# Side-chain preferences of a minibinder against Cas6/Cse3/CasE

The starting design is a 74-residue minibinder that lays several strands and its C-terminal tail against the bacterial type I-E CRISPR-associated protein Cas6/Cse3/CasE. All structures and binding outcomes described here are computed, not measured.

Target sequence: MTTPLTMLELRLNPQGLIRFAQENSVNRNRDEDLGYATHAWLKALFQERSPKPYRLIHGASLKLLGYSSDSGPALLEQAQAFASPLALGVTRIEDLQHAKPMPNEWRPGRRLGFEVVVCPTSRKEGHEKDLYRHRMERLTEGERAPSRETVYREWLKKQMGDAARLETAHLEKFRFVSHYRREMGQKKLERPQALLKGVLTVADSDTFNRLLARGIGRHRAFGYGMLLLKPA

Starting design: DTFLFFIPKNNDEFSLVIVEVDDDGKVKKATLWDNDGKEVEADATYDPETRTATVTYDGKTYEFEKFFGGVINF

Predicted complex (target, then binder):
């Protein structure tokens, strides 16, 4: 049985989020993105019910879009019962009571536009490595080097599996983001951050719902992998 | 565009500056946040090597250290 996925939207006070991060020593190792601080904040609000995947967006304001298997009212109740005043002060937590369920029936063959921020990596010998760099190291003699866009498109196609056919995908934005881990001497980690946009065709409704709920790729608790949908 | 988040190095007047940079790394806009949460627009430059933003507001110059980077705009 597939429970309807909740799509939530929270407007974040950036000053509040920074204060939260400072008071909880979340970025003492000079992390370069908001993913780790946001992850810690969501854990402080919702504990084991923390929404993921999610995406941070900065336009006119800083906001978080996220998917959850819990309802907005349930998440609100959780936060009101267990979150600290510091965590609650980052957002208008009462906005959760208006979170809406996503559609849960996706007719096979339906075409949808999409965008997703992903971290396309593989793990080799205990190391997480950018898939493009990994691909370049494994080129065989006579093989033409594919573009980063091609490597990531092929990867995304595999991630969608039986849930959807990837019709188009292009690499809209790309950068490496530095992350610092406080454990065990890893001072600096670089991860690819890629915005992919395109069109997909739904292959199976239930599998597609599970793809949305699970998210795409690694680091889904840190602001990656939320598949956003729009008309094709 | 990308939004970078900086905290003060040695001032008590402002708690945060958010710097918007374009795809070439050029600063487009800087927004200061005072201790009461009020936002004001300011001029800023950013030096990636030192991870420092230099912000000018009301005739004064402030230094901020990069705290977070890289929220991708829609």
């Amino acid at each position: 049985m597939t429970t309807p996925l909740t799509m939530l939207e929270l407007r974040l006070n950036p000053q509040g989020l920074i204060r939260f991060a400072q008071e909880n020593s979340v970025n003492r190792n000079r992390d370069e993105d908001l993913g780790y601080a946001t992850h810690a904040w969501l854990k402080a609000l919702f504990q084991e019910r923390s929404p993921k995947p999610y995406r941070l967006i900065h336009g006119a304001s800083l906001k978080l879009l996220g998917y959850s298997s819990d309802s907005g009212p349930a998440l609100l109740e959780q936060a009101q019962a267990f979150a600290s005043p510091l965590a609650l002060g980052v957002t208008r937590i009462e906005d959760l009571q208006h979170a809406k369920p996503m559609p849960n029936e996706w007719r096979p063959g339906r075409r949808l536009g999409f965008e997703v921020v992903v971290c396309p990596t593989s793990r080799k010998e205990g190391h997480e490595k950018d898939l493009y760099r990994h691909r370049m190291e494994r080129l065989t003699e006579g093989e033409r080097a594919p573009s980063r866009e091609t490597v990531y498109r092929e990867w995304l196609k595999k991630q969608m599996g039986d849930a959807a056919r990837l019709e188009t995908a292009h690499l809209e934005k790309f950068r490496f983001v530095s992350h610092y881990r406080r454990e065990m001497g890893q001072k600096k980690l670089e991860r690819p951050q890629a915005l992919l946009k395109g069109v997909l065709t739904v292959a199976d409704s239930d599998t597609f719902n599970r793809l949305l709920a699970r998210g795409i790729g690694r680091h889904r608790a840190f602001g990656y992998g939320m598949l956003l949908l729009k008309p094709a | 565009d990308t939004f970078l988040f900086f905290i003060p190095k040695n001032n008590d007047e402002f708690s945060l500056v958010i710097v918007e940079v374009d795809d070439d790394g050029k600063v487009k806009k800087a927004t200061l946040w005072d201790n009461d949460g009020k936002e004001v627009e300011a001029d800023a430059t950013y030096d990636p090597e030192t991870r420092t933003a230099t912000v000018t507001y009301d005739g004064k110059t402030y230094e901020f250290e990069k705290f977070f980077g890289g929220v991708i705009n829609f």

Binder residues S15, L16, I18 and W33 meet the target helix bearing P14 and Q15. Binder F67 and F68 rest between this helix and the region of target N27 and L34, while binder F3, F5 and V71 gather around target H58. The tail continues across the target's strands. Each variant is made from, and compared with, the best design so far, called the template; mutations always refer to the binder.

## The sheet face and its margins

The first variant combines N35T, R51E and F74S, and the predicted effect is detrimental. R51E removes a like-charge approach to target R30 but finds no steady partner, and serine gives up the ring's packing against target R55, I57, E115 and L228. Either lost contact may contribute, and the starting design remains the template.

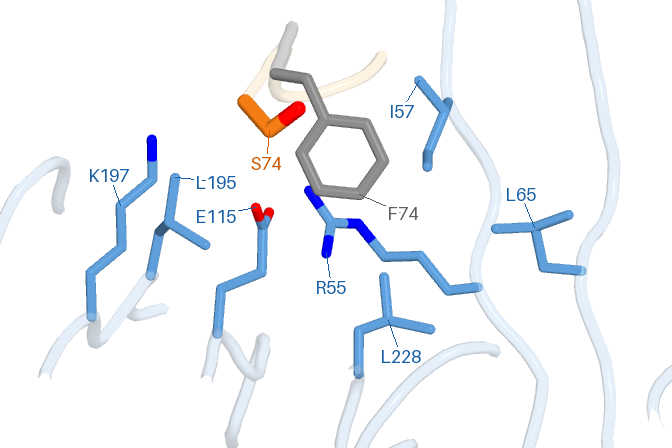
F74S near target R55, I57, E115 and L228, with the old side chain in gray, the new one in orange and target residues in blue. Here and below, any dashes link polar atoms that lie close in one sampled model; the description keeps to bonds found in a majority of the models.

The S15R, D23L variant appears in the model to bind far less strongly than the template. No reliable pose emerges. Serine hydrogen-bonds to target Q15, where a long arginine may not fit, although D23L also removes a charge near target K173.

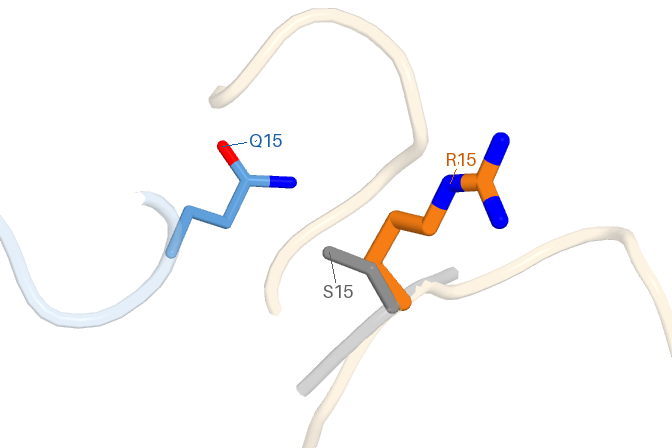
S15R beside target Q15.

Carrying W33Q, N35Y and N73D, the binder forms a weaker predicted interaction. D73 gains a backbone hydrogen bond to target K173, but glutamine only grazes target Q15, whereas tryptophan covers both it and P14. Losing that broad ring is a plausible cause.

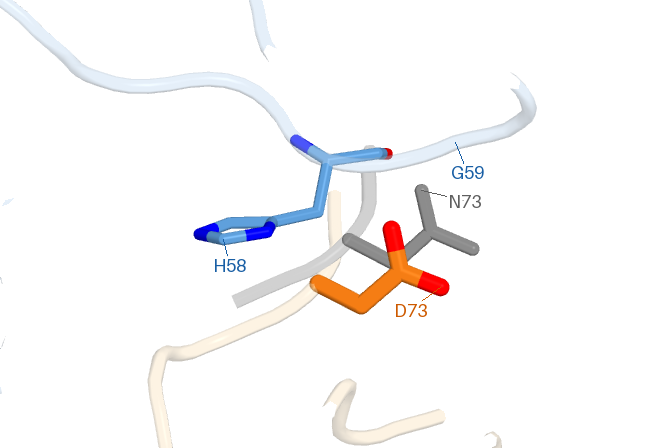
N73D beside target H58 and G59.

For D34T, F67W and G69W, the computed verdict is strongly detrimental, and the binder cannot be placed with confidence. In the template, F67 lies against target I18, A21, Q22 and N27, and G69 pairs with the backbone of target E32. Two tryptophans may crowd this stretch.

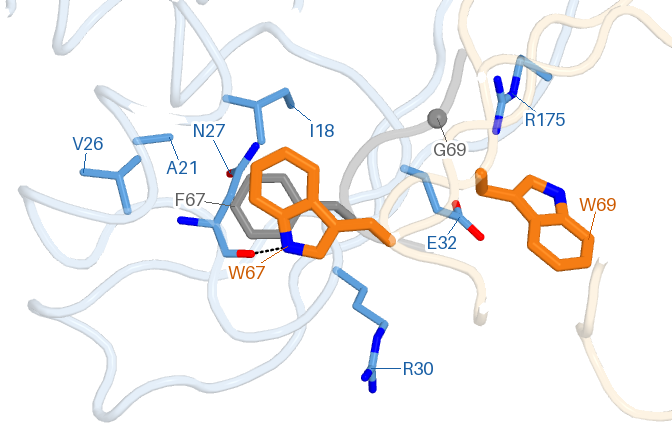
F67W and G69W near target I18, A21, N27 and E32.

The L16Q, R51Y variant is expected to bind much less strongly, again without a dependable pose. L16 normally contacts target P14, Q15 and I18, a largely nonpolar patch that probably suits an amide poorly, though R51Y may share responsibility.

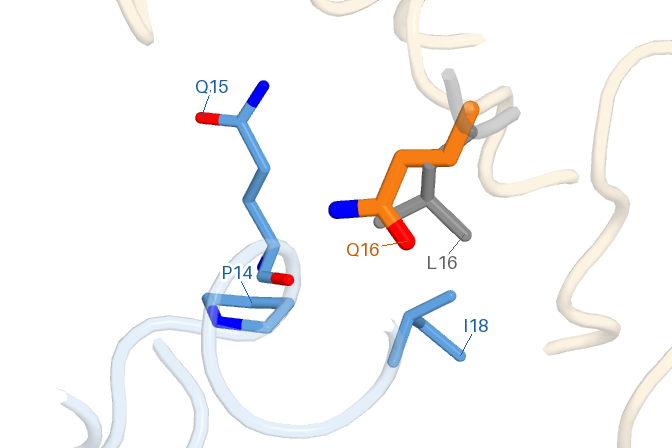
L16Q facing target P14, Q15 and I18.

With F3A and I18R, the modelled interaction is far weaker and its geometry uncertain. Alanine removes the ring lying on target H58, while arginine brings charge to a position that packs against target P14. Either could be costly.

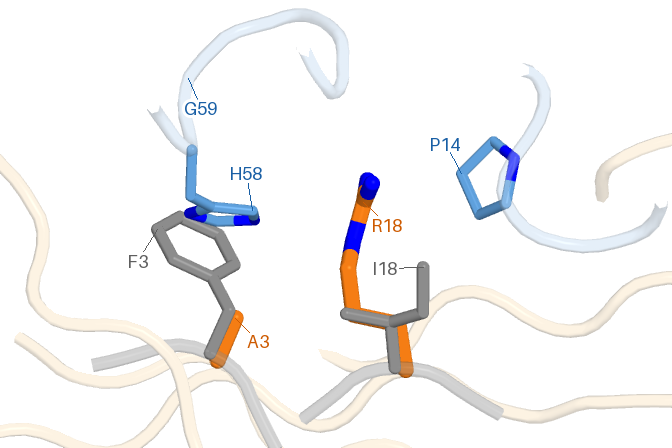
F3A and I18R near target P14, H58 and G59.

## Strand 7 and the surrounding loops

Together, G37T, F67L and G69N are predicted to be highly detrimental. There is no trustworthy pose to interpret, but leucine may cover target A21 and Q22 less well than a flat ring, and asparagine may alter the backbone pairing with target E32.

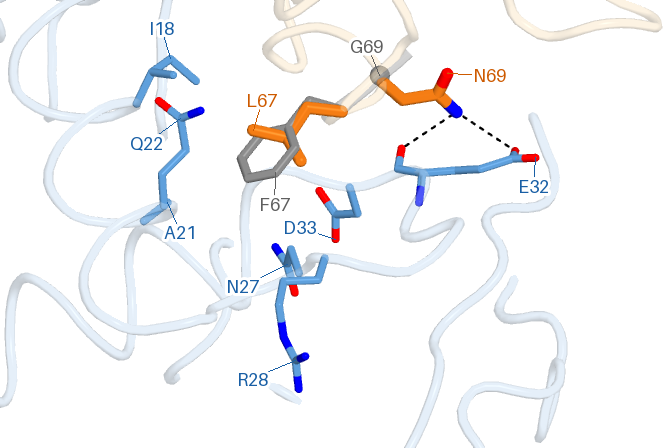
F67L and G69N near target A21, Q22, N27 and E32.

The D1T, K66S variant seems, by prediction, to bind less strongly than the template. Position 1 loses its backbone hydrogen bond to target K173. Farther away, binder G70 loses its bond to target R175 and binder V71 leaves target H58, suggesting a shift that new contacts elsewhere do not repay.

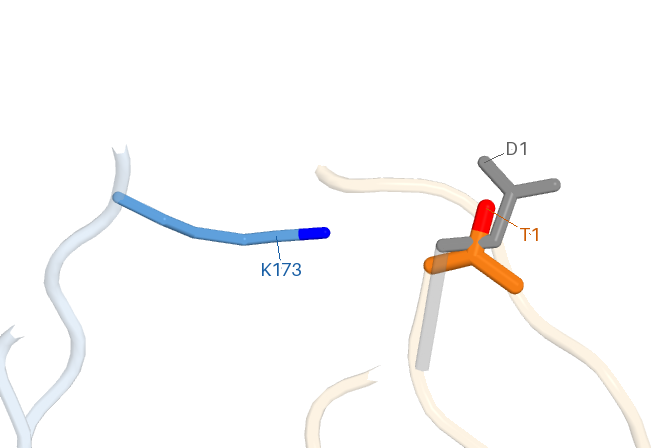
D1T beside target K173.

Carrying N35L, G37L and F68W, the binder has a weaker computed interaction. Tryptophan keeps the contacts with target I18, N27, L34 and A37, adds L17 and A21, and hydrogen-bonds to N27; binder L37 also reaches target Q15. These contacts do not explain the decline.

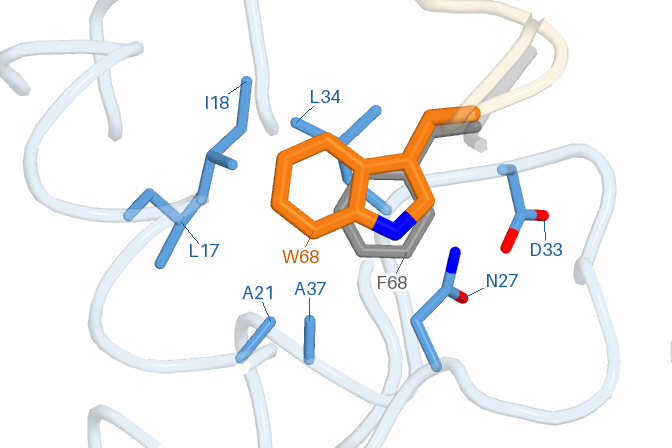
F68W among target L17, I18, A21, N27, L34 and A37.

The predicted verdict on D36L, G37L and F67S is detrimental, with no well-defined pose. Positions 36 and 37 originally just brush target Q15, so the missing F67 ring is the likelier cause, although the leucines could also disturb the binder's fold.

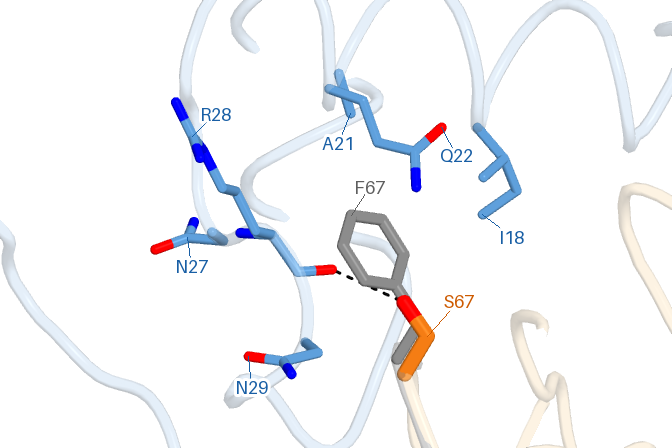
F67S near target I18, A21, Q22 and N27.

## Around target P14, I18 and L34

The F5Y, G69Q variant is predicted to bind more strongly than the template. Tyrosine keeps the packing on target L34 and H58, extends it to target P14 and I18, and hydrogen-bonds to the histidine. Glutamine preserves the backbone pairing with target E32. A ring with a polar tip plausibly suits this mixed surface, but neither mutation is tested alone. Both pass into the new template.

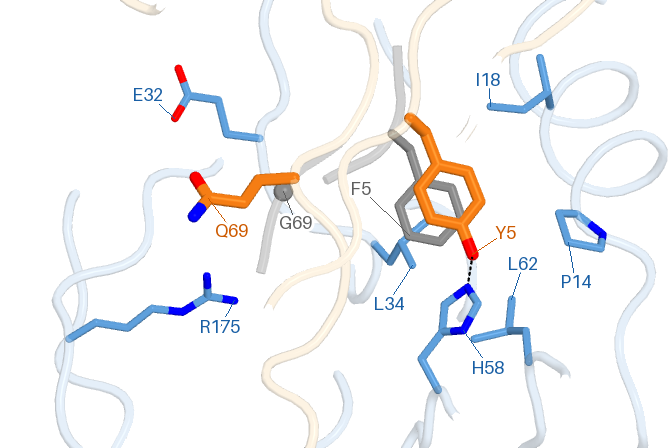
F5Y and G69Q near target P14, I18, E32, L34 and H58.

With L16F, K66R and I72Y added, the modelled interaction is far weaker, despite a salt bridge from R66 to target D31. F16 touches the same residues as leucine, but binder W33 loses target Q15, and position 72 loses target K173. The larger rings may disturb the fit.

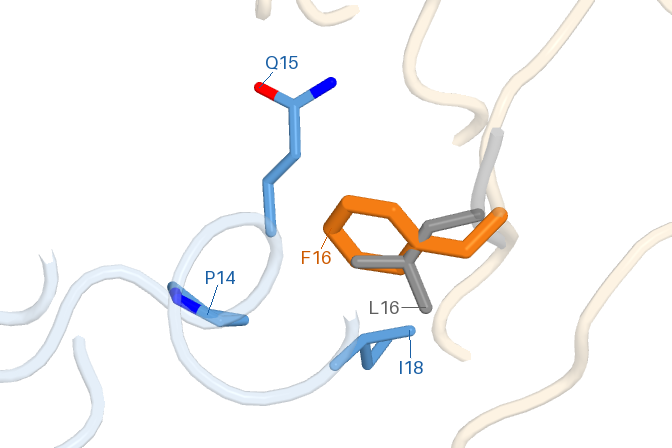
L16F facing target P14, Q15 and I18.

The K29S, F67A pair is computed to be severely detrimental. Position 29 has no stable target contact before or after, whereas alanine surrenders the packing on target I18, A21, Q22 and N27 and the backbone bond to N27. This points to the lost ring, in keeping with the earlier F67 variants.

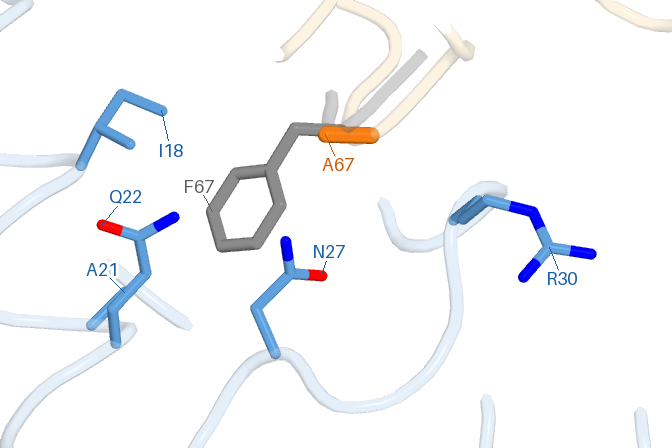
F67A near target I18, A21, Q22 and N27.

The L16V, F68N variant appears to bind far less strongly in the model. Valine no longer reaches target P14, and asparagine exchanges the pocket of target I18, N27, L34 and A37 for target R30 and D31. Several contacts with target Q15 also disappear, suggesting that the binder slips when these hydrophobic contacts are reduced.

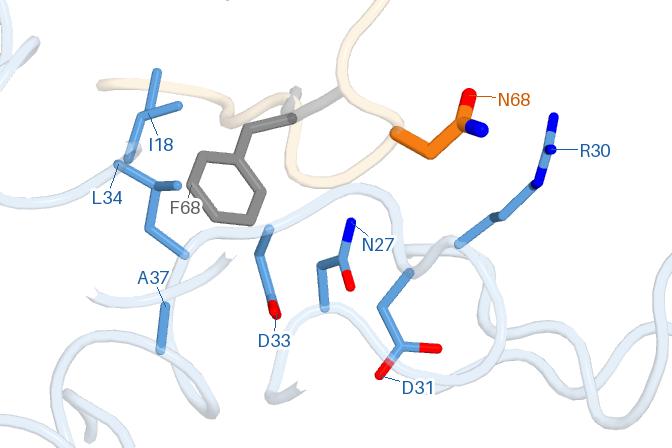
F68N near target I18, R30, D31, L34 and A37.

## The C-terminal tail and strand 1

Carrying Q69Y, V71E and I72S, the binder forms a predicted interaction that about matches the template's. Tyrosine packs against target E32 in place of the backbone bond, while positions 71 and 72 lose most of their contact with target L34, L56, H58, K173 and R175. Why this costs so little is unclear. The mutations are not retained.

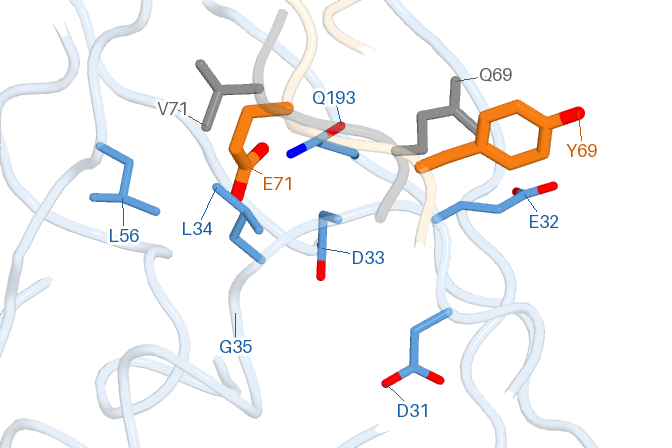
Q69Y and V71E near target E32, L34, L56 and Q193.

For Y5F, V71I and F74Q, the computed verdict is beneficial. Isoleucine reaches target D33, G35 and G223, and its backbone bonds to target H58; binder T2 also gains a hydrogen bond to target R175. Since position 5 loses its hydrogen bond and position 74 most of its packing, better seating of residue 71 is a reasonable but unproven explanation. This variant becomes the template.

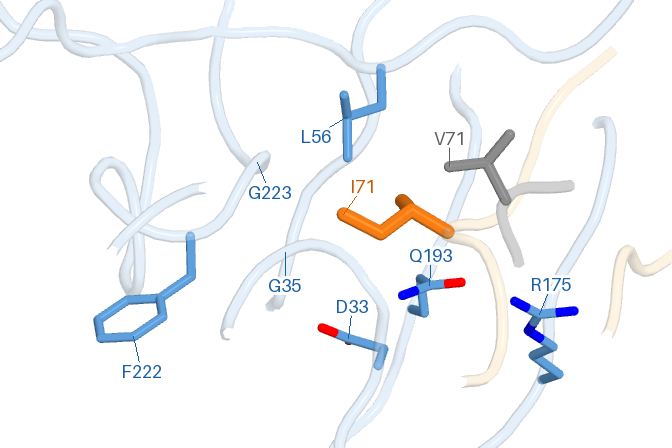
V71I among target D33, G35, L56 and G223.

The F3Y, F5Y variant is expected to bind more strongly than that template. Y3 extends its packing from target H58 to G59, and Y5 recovers the hydrogen bond to H58. Both keep an aromatic face while adding a hydroxyl, which likely suits the histidine's surroundings. The two tyrosines are carried forward.

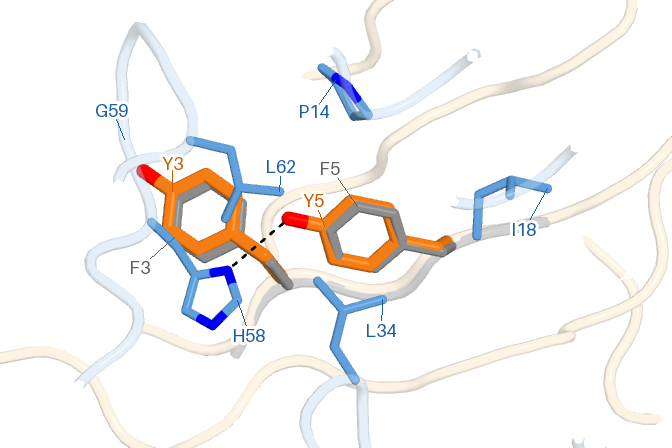
F3Y and F5Y near target I18, L34, H58 and G59.

With R51Y, I72L and Q74M, the predicted interaction is far weaker. Tyrosine loses the arginine's hydrogen bond to the backbone of target R30, and leucine loses both the contact with target F174 and the backbone bond to target Q193. Binder T2 also releases target R175. Methionine's new packing on target I57 apparently cannot compensate, and the template stands.

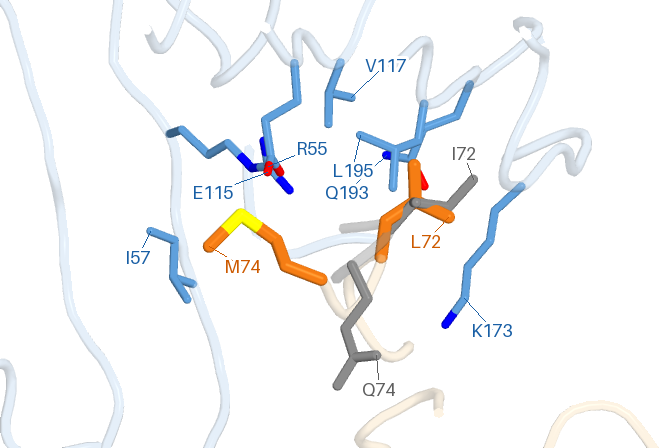
I72L and Q74M near target I57, V117, K173 and Q193.

## The interface as a whole

The best design carries F3Y, F5Y, G69Q, V71I and F74Q, and is predicted to bind far better than the starting design.

Final design: DTYLYFIPKNNDEFSLVIVEVDDDGKVKKATLWDNDGKEVEADATYDPETRTATVTYDGKTYEFEKFFQGIINQ

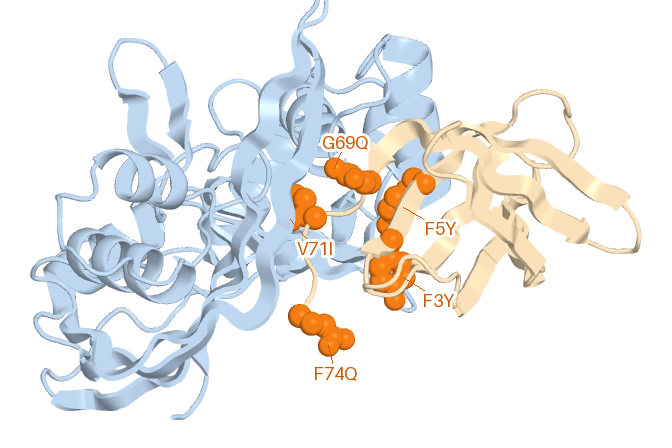
The final complex, with the target in pale blue, the binder in pale orange and side chains that differ from the start as orange spheres.

Because every variant combines mutations, preferences at single positions are inferences. The predictions favor a hydrophobic face against the target surface running from P14 to A37: phenylalanines at binder positions 67 and 68, leucine at 16, isoleucine at 18 and tryptophan at 33, with a small serine at 15 bonding to target Q15. Around target H58, they favor tyrosines at binder positions 3 and 5.

The C-terminal segment is more tolerant. Its best modelled form pairs the backbone of Q69 with target E32 and L34, places isoleucines at 71 and 72, and needs no ring at 74. The predictions argue against shrinking, enlarging or adding polarity to the hydrophobic face, especially at 16, 67 and 68, and against replacing binder R51. An extra salt bridge or wider contact does not rescue the variants that alter this face.